Reshaping a nanobody against a Caudoviricetes glutaredoxin

Our site takes in the target's only tryptophan, set on a helix among leucines and an acidic loop. The target was a glutaredoxin from Caudoviricetes, and the binder was a nanobody. Every structure was modeled, and every verdict on binding was predicted from those models rather than measured.

The target sequence: MAEKQVVLDLIADVASPTEVIFEDGQSSNEWLAPYDLRLTVSQNEGPNGYPEVNIIGDEDNLKRFLSEQDLEGSVEEVK

The starting nanobody: QLQLVESGGGLVQAGGSLRLSCTASGFASRMGWFRQGPGKEREFVASIRTRRGSTYYADSVKGRFTISRDNAKNTLYLQMNSLKSEDTAVYYCAAYSLKVAVDSDEPDYWGKGTRVTVSS

Numbering runs sequentially along each chain, without an antibody scheme. At the outset, the binder's CDR1 loop lay against target I11, E23, D24 and Y50, its CDR2 faced target D13 and E23, and its CDR3 ran along target L8 to I11 and reached that tryptophan, W31. A script chose the swaps, and each mutant was made from the current lead and compared with it.

1. We begin in CDR3 with L to G at position 98, which was expected to help binding. The leucine had only grazed target I11, and glycine did the same, so the contacts did not explain the gain. Perhaps glycine's freer backbone let the loop settle more comfortably. This mutant became the current lead.

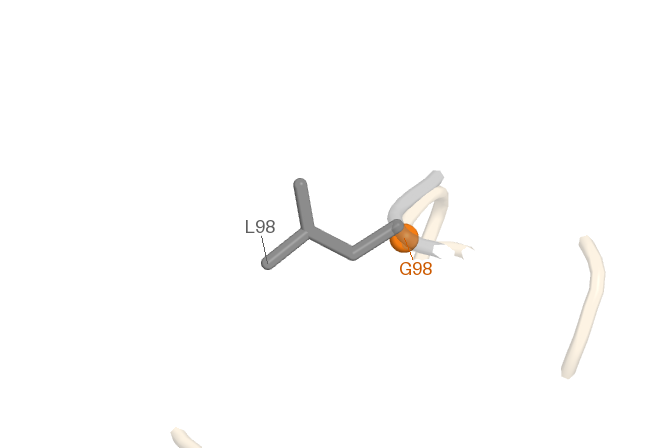
L to G at position 98, with the old side chain gray and the new residue orange; target residues, blue in close-ups, were too distant to draw here. Each close-up shows one of several predicted models, with close polar atoms joined by dashes; some don't hold up in repeat predictions, and the text doesn't count them.

2. R to F at position 49, in CDR2, was expected to hurt badly. The arginine had formed salt bridges with target D13 and E23 and a hydrogen bond to the target's A12 backbone. Phenylalanine merely rested against target I11 and Y50, and binder T50 lost its backbone bond to target E23. New contacts from binder R52 apparently could not compensate.

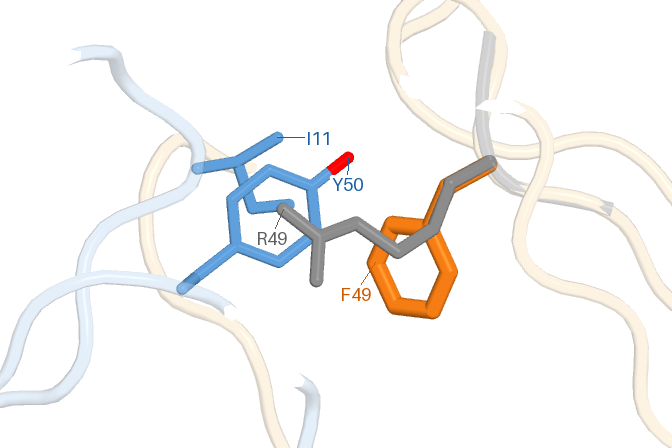
R to F at position 49 beside target I11 and Y50, with the old binder laid onto the new pose.

3. Further along CDR2, R to H at position 51 was also expected to hurt a great deal. Histidine still hydrogen-bonded to target E23, but gave up arginine's salt bridge to target D13 and its packing against target I21. A short, mostly neutral ring probably lacked both the reach and the charge.

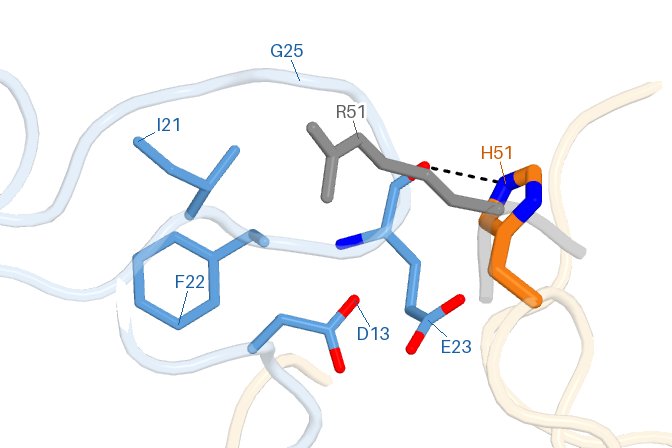
R to H at position 51, with target D13, I21, F22, E23 and G25.

4. In CDR3, V to I at position 100 was expected to make little difference. Valine had nestled among target L8, L10, W31 and L71. Isoleucine kept those partners and added target Q69, while binder R52 stopped packing against target D13. This hydrophobic patch seemed to tolerate the extra carbon without rewarding it, and valine stayed.

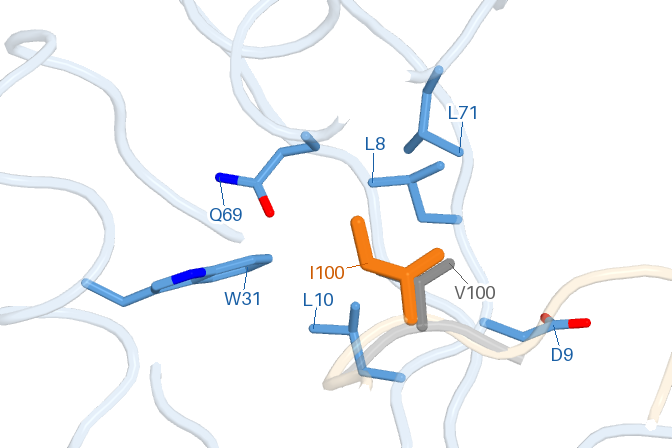
V to I at position 100, among target L8, L10, W31, Q69 and L71.

5. The swap of R to K at position 52, in CDR2, was expected to hurt. The backbone hydrogen bond to target E23 survived, but the packing against target D13 and the salt bridges to target D13 and E45 did not. Both residues are positive, so arginine's longer reach and broad guanidinium group probably mattered.

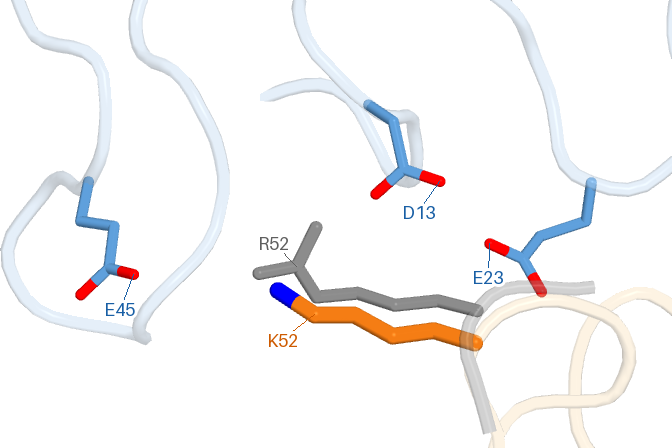
R to K at position 52, with target D13, E23 and E45.

6. With R to Y at position 49, the mutant was expected to hurt binding severely. Like phenylalanine, tyrosine leaned on target I11 and Y50 and forfeited the salt bridges to target D13 and E23. Binder T50, R51 and R52 each lost contact too, suggesting that R49 helped arrange its whole loop against the acids.

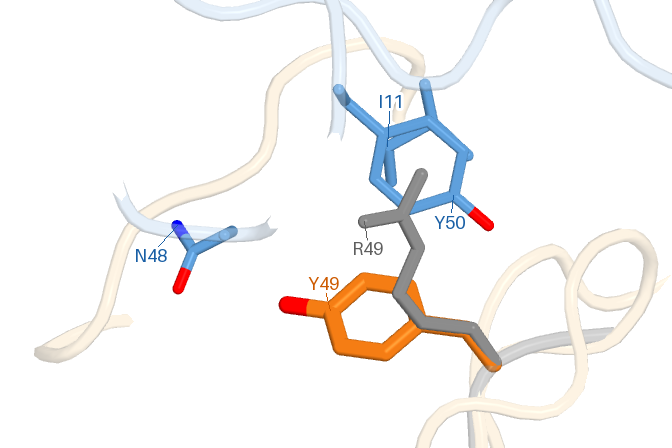
R to Y at position 49 near target I11, N48 and Y50, with the old binder overlaid on the new pose.

7. Over in CDR1, R to S at position 30 was expected to hurt greatly. Arginine had lain against target I11 and hydrogen-bonded to target Y50, whereas serine made no lasting contact with the target. It was probably too short to span the gap.

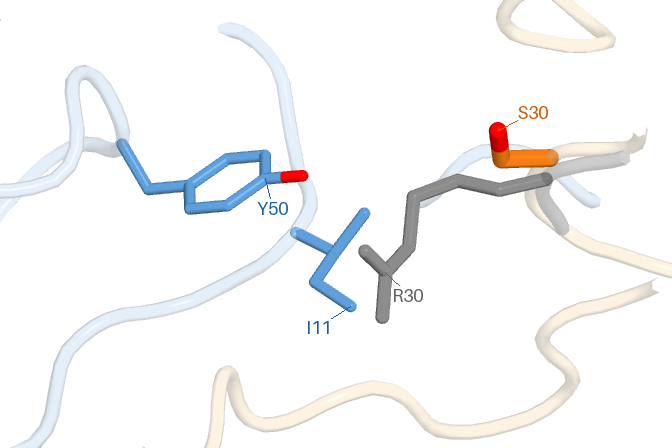
R to S at position 30, with target I11 and Y50.

8. Next door, S to Y at position 29 was expected to hurt badly as well. Tyrosine kept serine's contact with target E23 and added packing and a hydrogen bond to target D24. However, binder K99 lost its salt bridge to that same aspartate, and binder V100 lost touch with target W31. The bulky ring may have made its local gains at CDR3's expense.

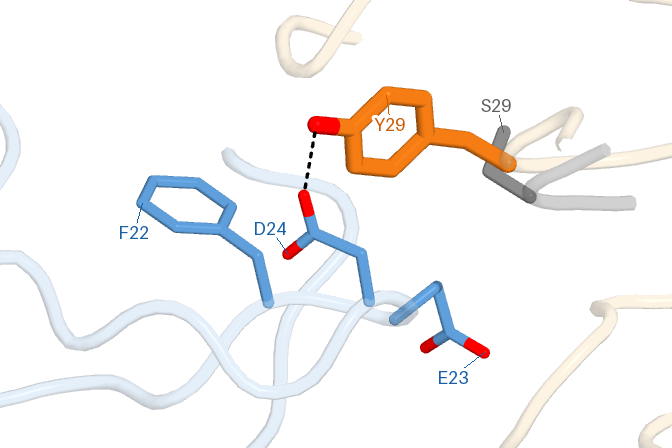
S to Y at position 29, beside target F22, E23 and D24.

9. F to Y at position 27, also in CDR1, was expected to hurt by a wide margin. The ring still lay against target E23 and D24 and now hydrogen-bonded to their backbone, while binder R52 lost its salt bridge to target E45. Those changes did not readily explain so large a setback.

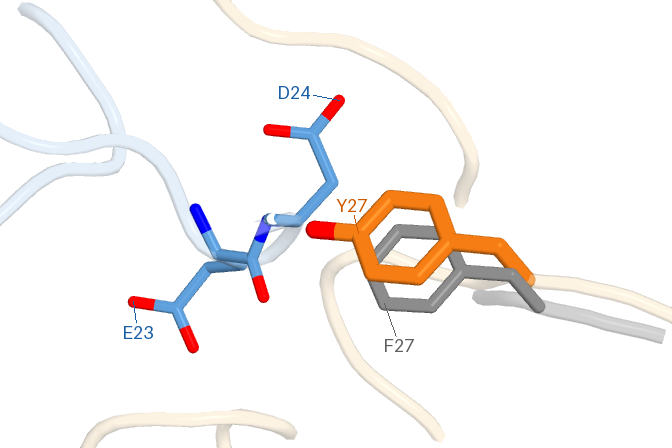
F to Y at position 27, with target E23 and D24.

10. Back in CDR2, R to K at position 51 was expected to hurt. Lysine held on to target E23 but, like histidine, lost target D13 and I21, and binder R52 again let go of target E45. The penalty was smaller than with histidine, so charge may have counted for something, though it did not substitute for arginine's shape.

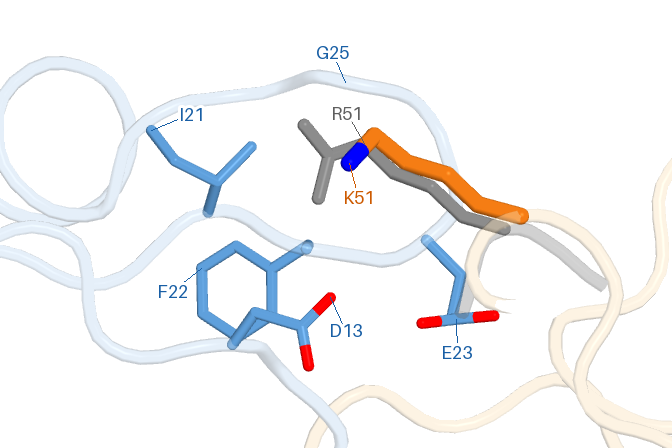
R to K at position 51, with target D13, I21, F22, E23 and G25.

11. The CDR3 swap V to D at position 100 was expected to hurt severely. Of valine's partners, target L8, L10, W31 and L71, aspartate kept only L71, and binder K99 lost its salt bridge to target D24. A carboxylate is costly to pull out of water, which likely made it a poor match for this oily patch.

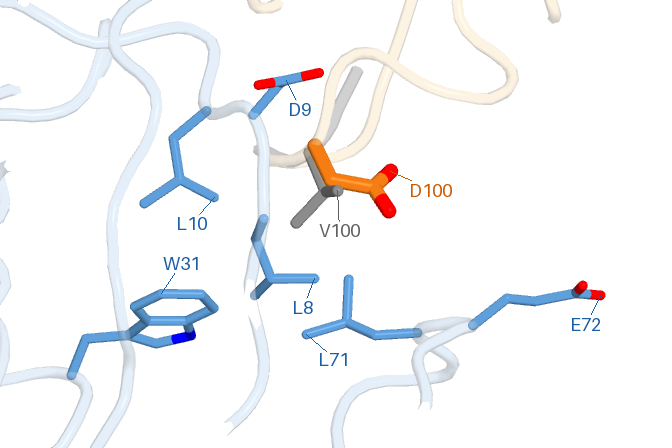
V to D at position 100, near target L8, L10, W31, L71 and E72.

12. Beside it, K to G at position 99 was expected to hurt greatly. Lysine had lain across target F22 and W31, formed a salt bridge with target D24, hydrogen-bonded to target Q26 and paired its backbone with target I11. With glycine, the binder could not be placed reliably, so new contacts could not be read. Presumably the swap removed an anchor that was both greasy and charged.

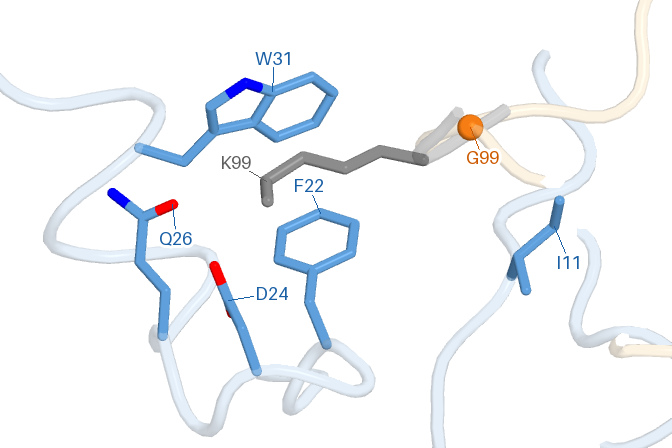
K to G at position 99, with target I11, F22, D24, Q26 and W31.

13. In CDR1, S to E at position 29 was expected to help. Glutamate touched target E23, as serine had, and brought its negative charge close to target D24, which would normally be unfavorable. Binder K99 gained packing against target Q26, but the contacts offered no clear reason for the improvement. The swap joined G98 in the current lead.

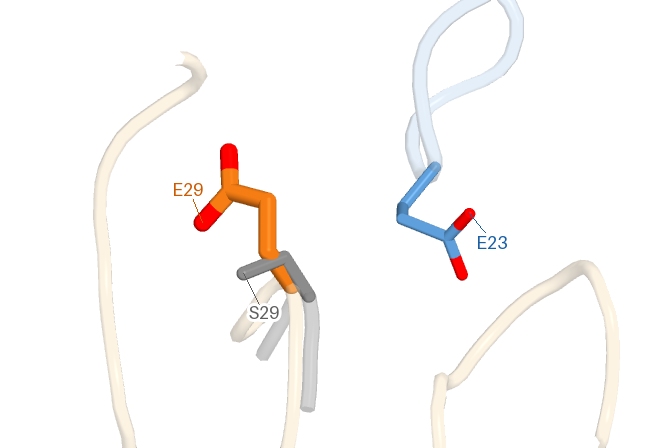
S to E at position 29, beside target E23.

14. Repeated on this new background, R to K at position 52 was again expected to hurt. This time lysine kept the salt bridge to target D13 along with the backbone bond to target E23, losing only the packing against that aspartate. A salt bridge alone thus seemed insufficient, pointing once more to arginine's geometry.

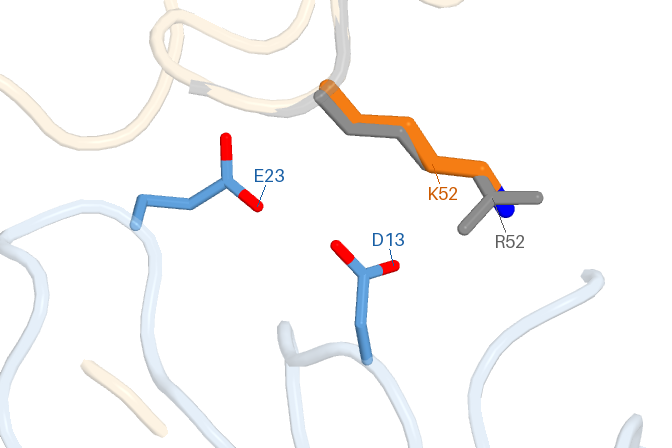
R to K at position 52, with target D13 and E23.

15. A to R at position 101, in CDR3, was expected to hurt. Both residues paired their backbone with target D9 and touched target Y50. Arginine traded alanine's packing against target D9 for contacts with target I11 and N48, and formed no salt bridge. A small side chain may have fitted better where the two backbones met.

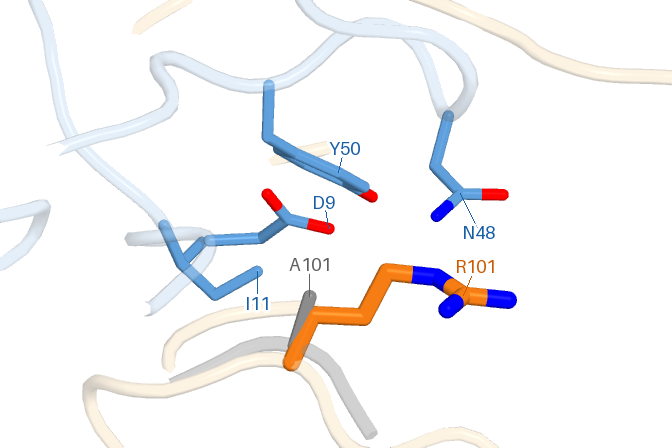
A to R at position 101, with target D9, I11, N48 and Y50.

16. Swapping V to T at position 100 was expected to hurt a great deal. Where valine had sat among the target's leucines and W31, the threonine mutant gave no trustworthy placement on the target. Threonine has nearly valine's shape, with a hydroxyl replacing a methyl, so polarity was the likely problem.

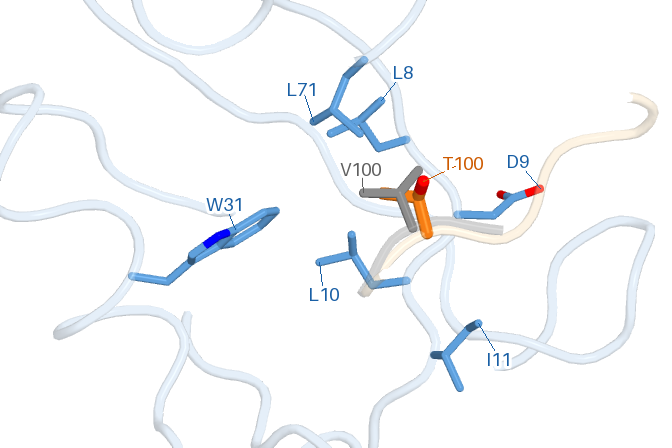
V to T at position 100, with target L8, L10, I11, W31 and L71.

17. V to F at position 100 was likewise expected to hurt badly. Phenylalanine kept target L8, L10, W31 and L71 and added target Q69, just as the harmless isoleucine had, so these contacts did not account for the difference. The large, rigid ring may have fitted the patch awkwardly.

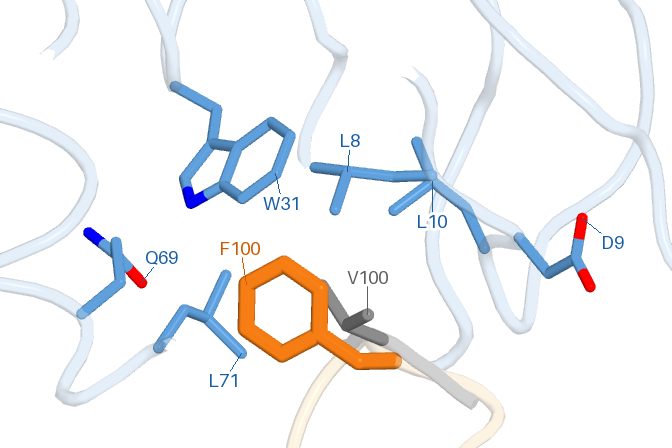
V to F at position 100, among target L8, L10, W31, Q69 and L71.

18. Also in CDR3, S to R at position 97 was expected to help. Neither serine nor arginine touched the target consistently, leaving no direct contact to credit. Longer-range attraction to this acidic protein was one possibility, and an effect on loop shape was another. The swap was kept.

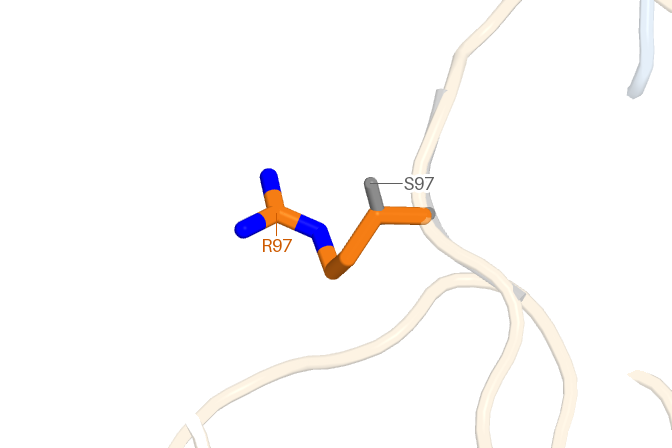
S to R at position 97, with no target residue near enough to draw.

The best design overall thus combined S to E at position 29, S to R at position 97 and L to G at position 98. Together these swaps were expected to help greatly relative to the start, and the interface was modeled with confidence.

The final nanobody: QLQLVESGGGLVQAGGSLRLSCTASGFAERMGWFRQGPGKEREFVASIRTRRGSTYYADSVKGRFTISRDNAKNTLYLQMNSLKSEDTAVYYCAAYRGKVAVDSDEPDYWGKGTRVTVSS

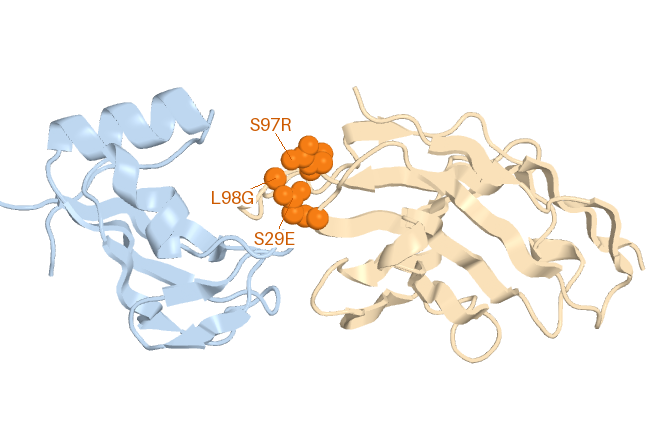
The whole final complex, with the target pale blue, the binder pale orange and the side chains that differ from the start as orange spheres.

So what did this target want from a binder? Facing target D13 and E23, the predictions favored arginines at binder positions 49, 51 and 52, supported by backbone hydrogen bonds from positions 50 to 52. In the binder's CDR3, they favored lysine at 99, reaching across target F22 and W31 to D24, then valine or isoleucine at 100 for the hydrophobic patch, and a small alanine at 101 beside target D9. In CDR1, they favored phenylalanine at 27 against the acidic loop and a long arginine at 30 reaching target I11.

The predictions argued against aromatic rings at binder positions 29 and 49, tyrosine at 27, histidine at 51, lysine at 51 or 52, cutting back 30 or 99, polar or bulky aromatic residues at 100, and arginine at 101. Extra hydrogen bonds were no guarantee of a gain. What they favored was leaving the central contacts in place and adjusting their lightly engaged neighbors in the binder, with glutamate at 29, arginine at 97 and glycine at 98.